# Editing an antibody against the repressor YvoA

The surface this antibody covered on YvoA, a helix-turn-helix transcriptional repressor from Eubacteriales, combined parts of helices with a connecting loop and a stretch near the N-terminus. It offered acidic side chains, hydrophobic patches and exposed backbone.

Target: MILNLDFNSDIPIYTQIKEQIIKSIATGDLKLNESLPSVRNMAEEIGVNLHTVNKSYNLLKDEGYINIDRRKGAIVNTLPLEKKMTMLKKSNLH

Starting antibody Fv: VH: EVKLLESGPGLVAPSESLSITCTISGFDITKALISWIRQPPGKGLEWLGVILLKGKTIFNSLFKSRLSITRDNSKSQVFLEMDSLQTDDTAMYYCAKYKVDRGFDYWGQGTSVTVSS VL: EIVMTQSPKFMSTSIGDRVNITCKATQNIYNYVTWYQQKPGQSPQALIFLASKRFTGVPARFTGSGSGTDFTLTINNVKSEDLADYFCLQVYSMPYTFGSGTKLEIK

Modelled complex:
């Protein structure tokens, strides 16, 4: 996975990481059930502190884009996009 | 055993370019974050930039337009190029291994660069 | 850019004393501070990481404290071999920035 972080931007680094991962899921560059790098491996790969990467992963988990599995790590969730699309379709029918 | 060793030109004329080689042993440079740092005489340290694990570079914006960092994985070497040197670029230049959350845990001995006519 | 304001710039002390060196960051950097010692003619050597944890082999008389924006390196029972420059580094975000340094002199 290639992230393009802008350390001079007003946008927090943890937001940039999160939004670029979401974009990769939406474009299909990250597939359902695919594993993200561990927090430490991601941090070392992009040169970002562990706290910032962990914050991004927790936000992704809380927003339903990934699940944290003790053995497999951070895994792209199969449910959030389907649930979001179903919710949008239901709201538009009214 | 981890070792980093800088090799540079020593003396550079104003407006010319600097090229420094960091020769590394004891670890795989494709699995480490390697930075360049300089220390002007009697002054503090300045971080210049980093080459990331997959070869992408990030530079300190104060120097970005003048810097290039590259590497040769087969020779275990990292290179710093700096353009348009002036006398205030006189410094000790270091390469160093960055460890996330810990900082620079291994440093080369440094190479002195003097910019003078 | 995160600025690290270090003080004092110069300190003269006696063997056996306690010395405090401070760094202030221009924003919250949590505990992402590393402290370095640079003896004359040598490369920097790491002392403390994550504000308070000693690197392997660093004597227990070197301690670090602080969080957020205010950080302190303490040298207890100063010895003659502690003659050096000391400086902090923030490792929270690029560009990584160093404090300006403290020169410790032994009377």
């Amino acid at each position: 996975m290639i992230l393009n972080l802008d350390f001079n931007s007003d946008i927090p680094i943890y937001t940039q990481i999160k939004e670029q991962i979401i974009k990769s899921i939406a474009t299909g560059d990250l597939k359902l059930n695919e594993s993200l790098p561990s927090v430490r491996n991601m941090a070392e790969e992009i040169g970002v502190n562990l706290h910032t990467v962990n914050k991004s992963y927790n936000l992704l988990k809380d927003e339903g884009y990934i699940n944290i599995d003790r053995r497999k790590g951070a895994i792209v969730n199969t449910l959030p996009l389907e649930k979001k699309m179903t919710m949008l379709k239901k709201s538009n029918l009214h | 055993e981890v070792k980093l060793l800088e090799s540079g030109p020593g003396l550079v004329a104003p407006s010319e370019s600097l090229s420094i080689t960091c020769t590394i042993s004891g670890f795989d440079i494709t699995k480490a974050l390697i930075s360049w740092i300089r220390q002007p005489p009697g002054k503090g340290l300045e971080w210049l930039g980093v080459i990331l694990l997959k070869g992408k570079t990030i530079f300190n914006s104060l120097f970005k337009s003048r810097l290039s960092i590259t590497r040769d994985n087969s020779k275990s070497q990292v290179f710093l190029e700096m353009d348009s040197l002036q006398t205030d670029d006189t410094a000790m230049y270091y390469c160093a291994k960055y460890k996330v959350d810990r900082g620079f845990d291994y440093w080369g001995q440094g190479t002195s660069v003097t910019v003078s006519s | 850019e995160i600025v690290m304001t270090q003080s004092p710039k110069f300190m003269s002390t006696s063997i056996g004393d306690r010395v405090n060196i401070t760094c202030k960051a221009t924003q919250n950097i949590y505990n992402y501070v590393t402290w370095y010692q640079q003896k004359p003619g040598q490369s920097p050597q790491a002392l403390i990481f994550l504000a308070s944890k000693r690197f392997t082999g660093v004597p227990a008389r070197f301690t670090g404290s602080g969080s957020g924006t205010d950080f302190t390196l303490t040298i207890n029972n100063v010895k003659s071999e502690d003659l050096a420059d000391y400086f902090c580094l923030q490792v929270y975000s690029m560009p990584y920035t160093f404090g300006s340094g403290t020169k410790l002199e032994i009377k």

Nothing was measured here: both structures and outcomes came from computational prediction. H: and L: mark the antibody's heavy and light chains, each numbered sequentially, and unprefixed residues belong to the target. Each candidate was built from and compared with the incumbent, the best design so far.

## 1. H:Leu52 and H:Ile58

The first candidate changed H:leucine 52 to glutamate and H:isoleucine 58 to tyrosine, residues in CDR-H2 that rested against Ile46 and Phe7, respectively. It was predicted to bind far worse, and no reliable complex emerged. Putting charge and bulk at two hydrophobic contacts may have disrupted them.

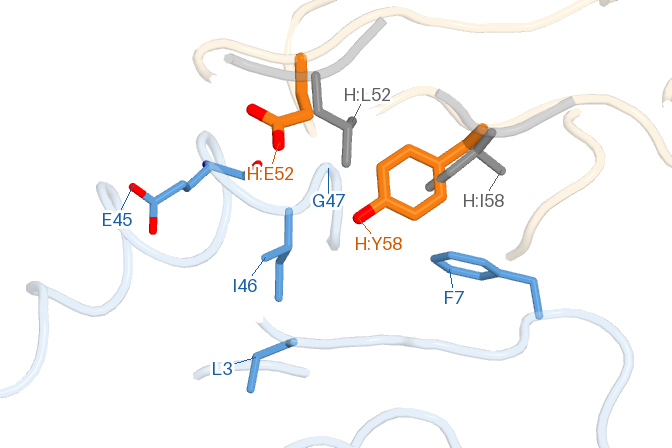
H:Glu52 and H:Tyr58 overlaid on the earlier pose near Phe7 and Ile46, with old side chains gray, new ones orange and target residues blue. The close-ups each come from a single predicted structure, whose polar contacts are dashed; the text goes by what most predictions agree on, which may be fewer bonds.

## 2. H:Leu33, H:Leu53 and H:Ile58

H:Leu33 grazed Glu44 and Gly47, H:Leu53 lay against Glu44 and Glu45, and H:Ile58 met Phe7. Editing H:leucine 33 to isoleucine, H:leucine 53 to tyrosine and H:isoleucine 58 to threonine gave worse predicted binding. All three kept their partners, so the contacts offered no explanation.

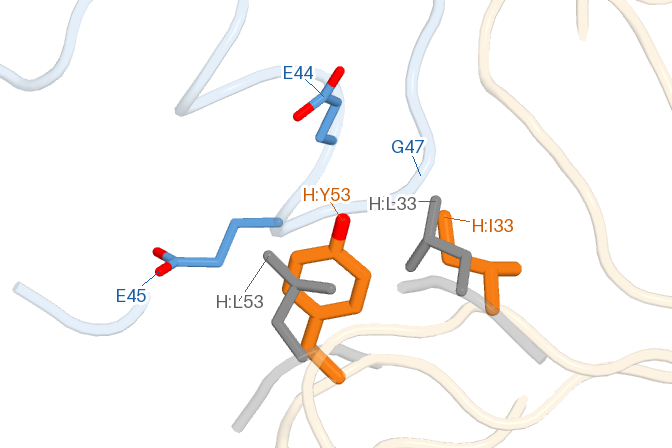
H:Tyr53 and H:Ile33 beside Glu44, Glu45 and Gly47.

## 3. H:Val100

A lone edit took H:valine 100 to threonine in CDR-H3, where valine nestled among Ala43, Glu44, Asn49 and Leu50. Predicted binding became far worse, with no dependable pose. Threonine is about valine's size, so the likely problem was a hydroxyl in a spot suited to hydrocarbon.

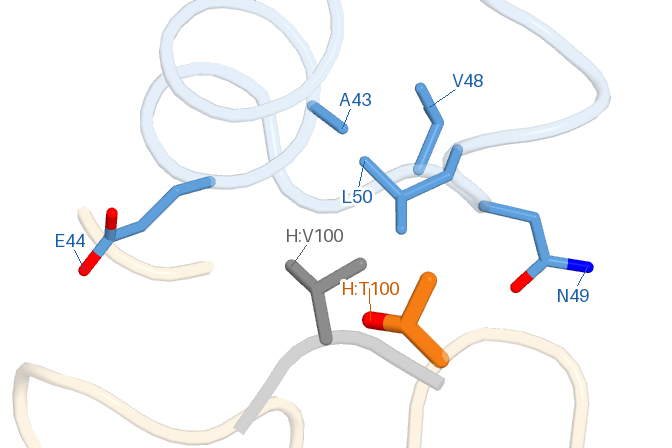
H:Thr100 among Ala43, Glu44, Asn49 and Leu50.

## 4. H:Leu53, L:Tyr32 and L:Ser93

This candidate combined H:leucine 53 to methionine, L:tyrosine 32 to histidine and L:serine 93 to histidine. The leucine met Glu44 and Glu45, and the serine brushed Phe7. The tyrosine, in CDR-L1, leaned on Asn49 and His51 and hydrogen-bonded to the His51 backbone.

The candidate was predicted to bind far worse and could not be placed reliably. Losing the tyrosine's reach was one plausible cause.

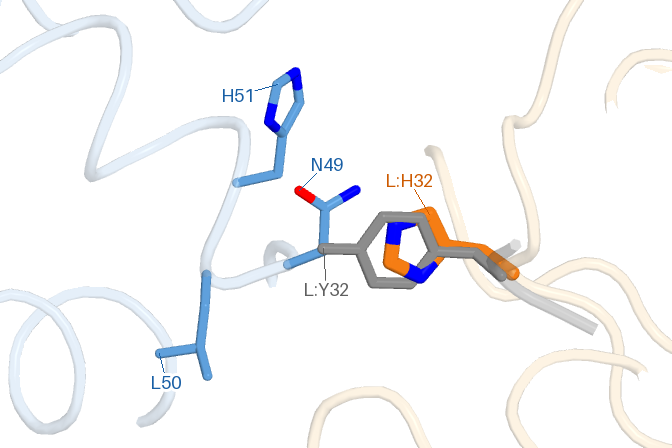
L:His32 near Asn49, Leu50 and His51.

## 5. H:Ile58, L:Tyr30 and L:Val91

The edits were H:isoleucine 58 to valine, L:tyrosine 30 to leucine and L:valine 91 to isoleucine, at residues that contacted Phe7, His51 and, lightly, Asn49. The result was predicted to bind better and became the incumbent.

Each replacement kept its partner, while a salt bridge from H:Lys99 to Glu44 disappeared. The aliphatic side chains may have fitted more comfortably, but none could be credited individually.

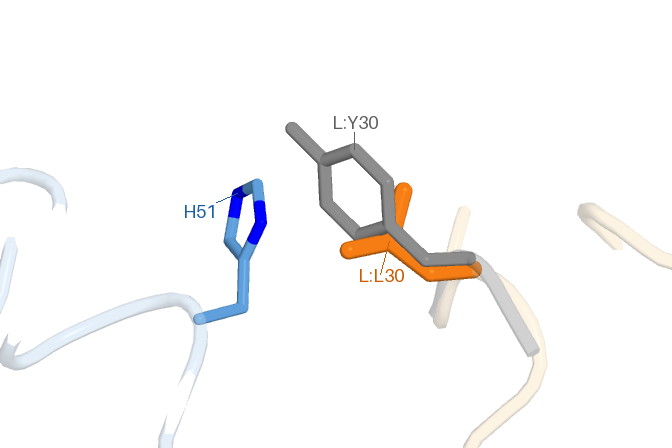
L:Leu30 beside His51.

## 6. H:Leu53 and H:Lys56

Next came H:leucine 53 to aspartate and H:lysine 56 to tryptophan. The leucine touched Glu44 and Glu45, and the lysine hydrogen-bonded to Asn4 and the Leu3 backbone. Binding was predicted to be far worse, with the pose uncertain. Two glutamates would probably repel aspartate, and tryptophan could hardly reproduce the lysine's bonds.

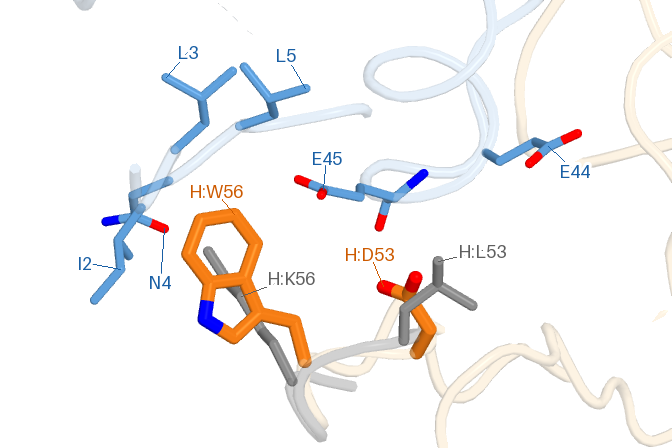
H:Trp56 and H:Asp53 near Leu3, Asn4, Glu44 and Glu45.

## 7. H:Leu52 and H:Lys54

H:Leu52 sat against Ile46, while H:Lys54 formed a salt bridge with Glu45. With H:leucine 52 to phenylalanine and H:lysine 54 to asparagine, the candidate was predicted to bind far worse. No trustworthy pose resulted. Neutral asparagine could not supply the salt bridge, and the ring may have fitted poorly.

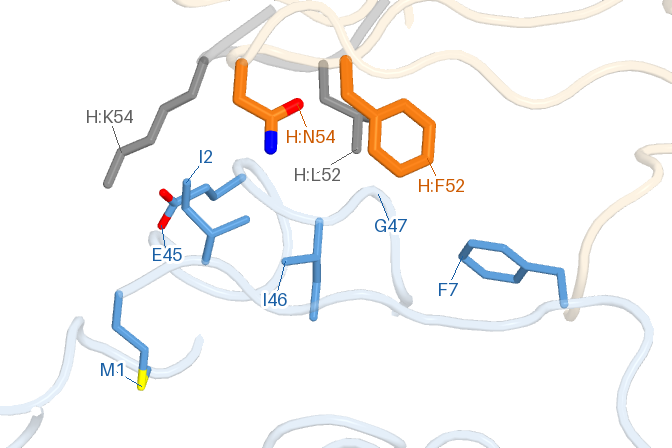
H:Phe52 and H:Asn54 near Glu45 and Ile46.

## 8. H:Leu33 and L:Tyr32

Here H:leucine 33 to glutamine accompanied L:tyrosine 32 to aspartate. The leucine now lay against Gly47, and the tyrosine still held Asn49 and His51. The pair gave far worse predicted binding and no settled pose, perhaps because small or polar groups replaced two packing surfaces.

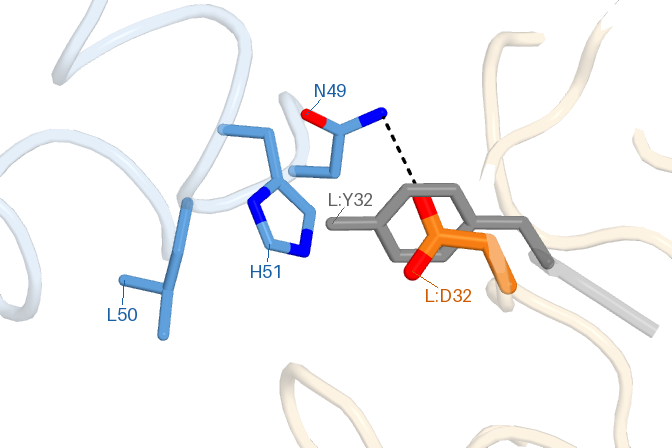
L:Asp32 near Asn49, Leu50 and His51.

## 9. H:Leu52 and H:Lys99

This candidate changed H:leucine 52 to arginine, beside Ile46, and H:lysine 99 to serine, where the lysine only skimmed Glu44. It was predicted to bind worse. Arginine kept the Ile46 contact and added a hydrogen bond to its backbone, while serine made no consistent contact. Either a charge at a hydrophobic spot or the missing lysine may have outweighed that bond.

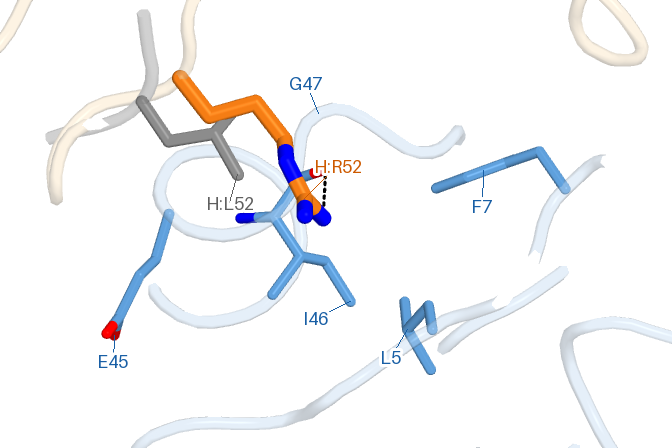
H:Arg52 near Glu45, Ile46 and Gly47.

## 10. H:Val100, L:Tyr32 and L:Ser93

Three edits came together: H:valine 100 to leucine, L:tyrosine 32 to threonine and L:serine 93 to leucine. The valine met Ala43, Glu44 and Leu50, the tyrosine held Asn49 and His51, and the serine brushed Phe7. The prediction was for worse binding.

H:Leu100 additionally reached Arg40, and L:Leu93 found Ile13. However, L:Thr32 kept only a faint touch on Asn49, and H:Asp101 lost its hold on Leu50. Those losses probably exceeded the gains.

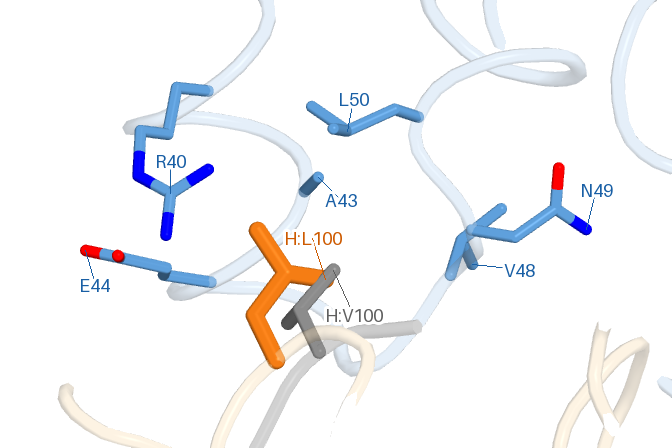
H:Leu100 among Arg40, Ala43, Glu44 and Leu50.

## 11. H:Asp101

In the incumbent, H:Asp101 lay against Leu50 and hydrogen-bonded to its backbone. Changing H:aspartate 101 to leucine was predicted to make binding far worse, and left the pose unresolved. Leucine's side chain cannot accept a hydrogen bond, which suggested that this polar link mattered.

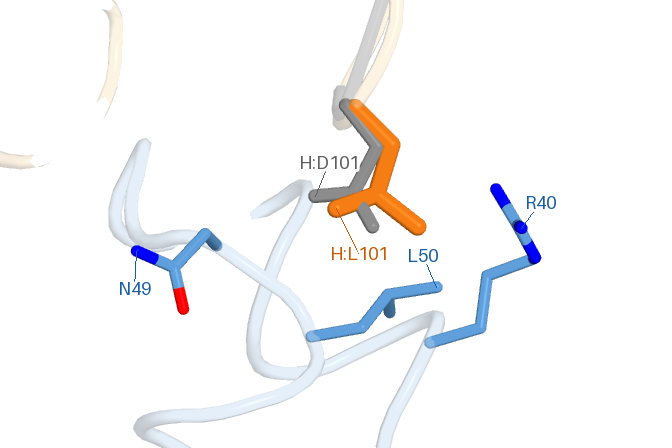
H:Leu101 overlaid on the earlier pose near Arg40, Asn49 and Leu50.

## 12. L:Leu30 and L:Tyr92

L:Leu30 touched His51, and L:Tyr92, in CDR-L3, hydrogen-bonded to Asn49 through its own backbone. Editing L:leucine 30 to isoleucine and L:tyrosine 92 to proline produced a candidate predicted to bind far worse. Isoleucine kept the His51 contact, but proline lost the bond and only grazed Asn49. Its ring constrains the backbone and may have distorted the loop.

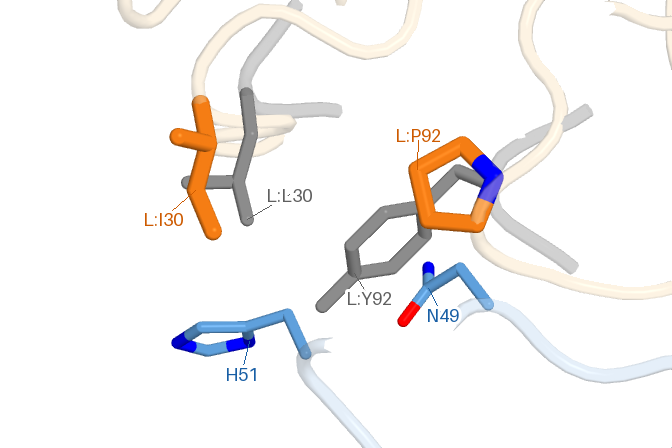
L:Ile30 and L:Pro92 beside His51 and Asn49.

## 13. L:Tyr32

The edit L:tyrosine 32 to aspartate returned on its own, at the residue holding Asn49 and His51. Predicted binding was far worse.

Aspartate made only slight contact with either partner and lost the His51 backbone bond, while H:Asp101 lost its bond to Leu50. New salt bridges (H:Lys99 to Glu44, H:Asp101 to Arg40) and a bond from H:Lys56 to the Leu5 backbone did not compensate. As with histidine and threonine, the replacement probably lacked tyrosine's reach and broad ring.

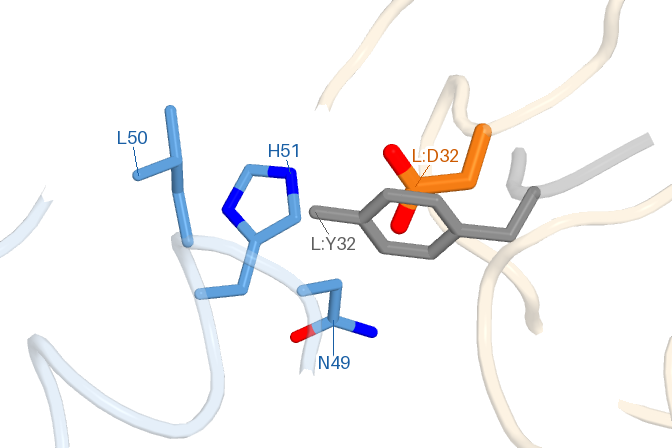
L:Asp32 beside Asn49, Leu50 and His51.

## 14. H:Val58 and H:Asp101

This candidate paired H:valine 58 to glutamine, at the Phe7 contact, with H:aspartate 101 to methionine, at the Leu50 backbone bond. It was predicted to bind far worse and had no credible pose. Methionine, like leucine, was a poor substitute for a carboxylate, though glutamine may also have contributed.

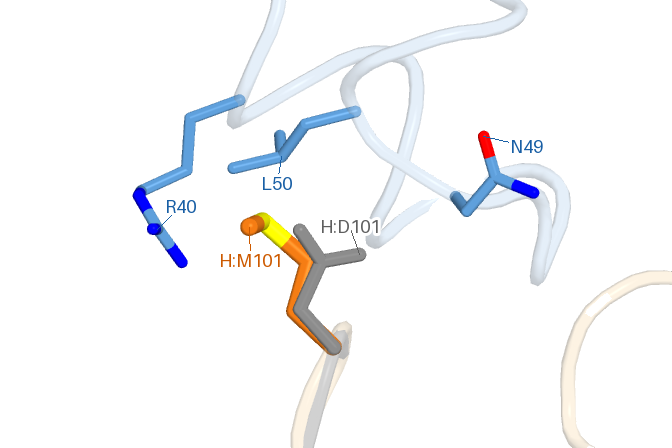
H:Met101 overlaid on the earlier pose near Arg40, Asn49 and Leu50.

## 15. L:Tyr96

In CDR-L3, L:Tyr96 hydrogen-bonded to the Gly47 backbone. The single edit L:tyrosine 96 to arginine was predicted to bind better, making this the incumbent. Arginine kept the same bond, so the contacts alone did not explain the gain. Its charged group may have been a stronger donor to the backbone carbonyl.

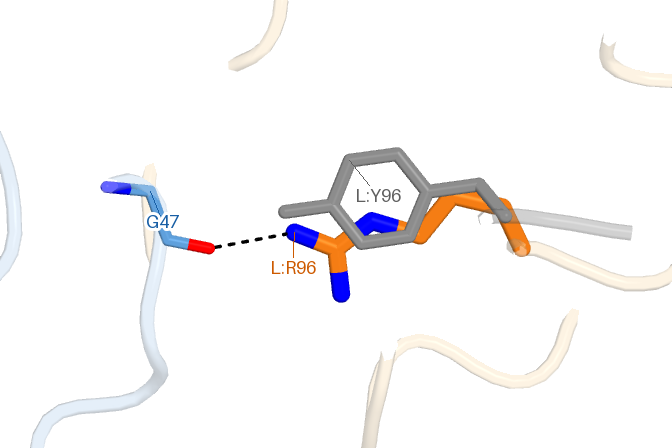
L:Arg96 beside Gly47.

## 16. H:Val58, H:Asp101 and L:Tyr92

The edits were H:valine 58 to methionine, H:aspartate 101 to asparagine and L:tyrosine 92 to glutamine, at contacts with Phe7, Leu50 and Asn49, respectively. Far worse binding was predicted.

The antibody shifted to a different pose. H:Asn101 met Pro37 and bonded to the Ser35 backbone, the L:Gln92 backbone bonded to Ser38, and H:Met58 brushed Glu44. Asparagine can form hydrogen bonds, so the aspartate's charge may also have mattered, although the other edits clouded that inference.

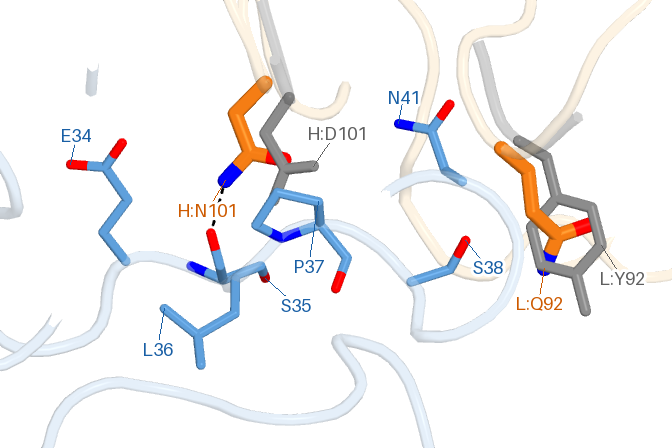
H:Asn101 and L:Gln92 near Ser35, Pro37 and Ser38, with the old binder overlaid on the new pose.

## 17. H:Val100 and L:Ser93

H:Val100 sat among Ala43, Glu44 and Leu50, while L:Ser93 had no stable target contact. With H:valine 100 to isoleucine and L:serine 93 to threonine, the candidate was predicted to bind better and became the incumbent.

Isoleucine kept valine's partners and added Gly47, and threonine lightly touched Phe7 and Ile13. Either added methyl group could have filled a small gap.

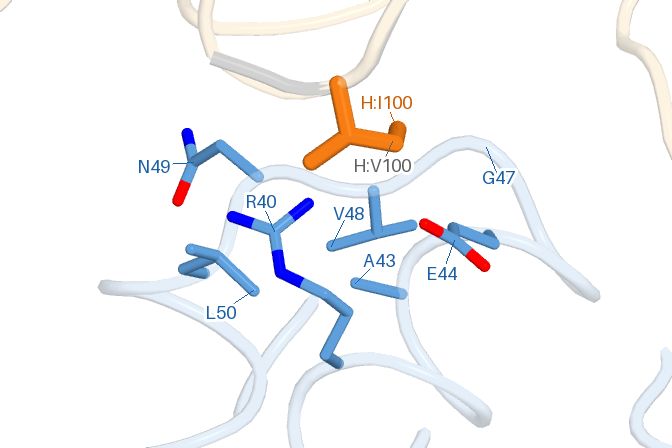
H:Ile100 among Ala43, Glu44, Gly47 and Leu50.

## What this target wants

Candidate 17 was the best overall, with a confidently modelled interface and far better predicted binding than the start. It carried H:Val58, H:Ile100, L:Leu30, L:Ile91, L:Thr93 and L:Arg96.

Final design: VH: EVKLLESGPGLVAPSESLSITCTISGFDITKALISWIRQPPGKGLEWLGVILLKGKTVFNSLFKSRLSITRDNSKSQVFLEMDSLQTDDTAMYYCAKYKIDRGFDYWGQGTSVTVSS VL: EIVMTQSPKFMSTSIGDRVNITCKATQNILNYVTWYQQKPGQSPQALIFLASKRFTGVPARFTGSGSGTDFTLTINNVKSEDLADYFCLQIYTMPRTFGSGTKLEIK

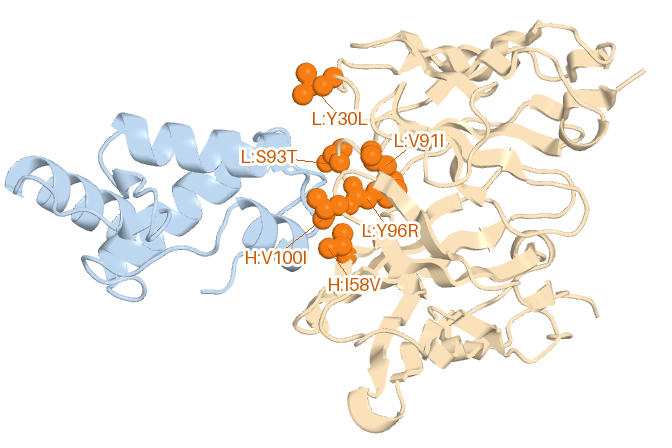
The final complex, with the target pale blue, the binder pale orange and side chains that differ from the start as orange spheres.

The predictions favored a firm hold on the target's backbone between Gly47 and His51. That meant arginine at L:96 for Gly47, aspartate at H:101 for Leu50 and tyrosine at L:32 for His51, with the L:92 backbone bonded to Asn49. They also favored a branched hydrophobic residue at H:100, against Ala43, Glu44, Gly47 and Leu50.

Around that core, the preferred design placed aliphatic side chains at H:33 and L:94 against Gly47, H:52 against Ile46, H:53 against the glutamates, H:58 against Phe7 and L:30 against His51. Lysines at H:54 and H:56 served Glu45 and Asn4. Evidence for these positions was less direct, since none was edited alone and L:Met94 was never varied.

The clearest things to avoid were threonine at H:100, leucine at H:101 and aspartate at L:32. Combined edits also argued against acid beside Glu44 and Glu45, and against proline at L:92. Extra contacts elsewhere did not rescue predicted binding when the backbone hydrogen bonds were lost.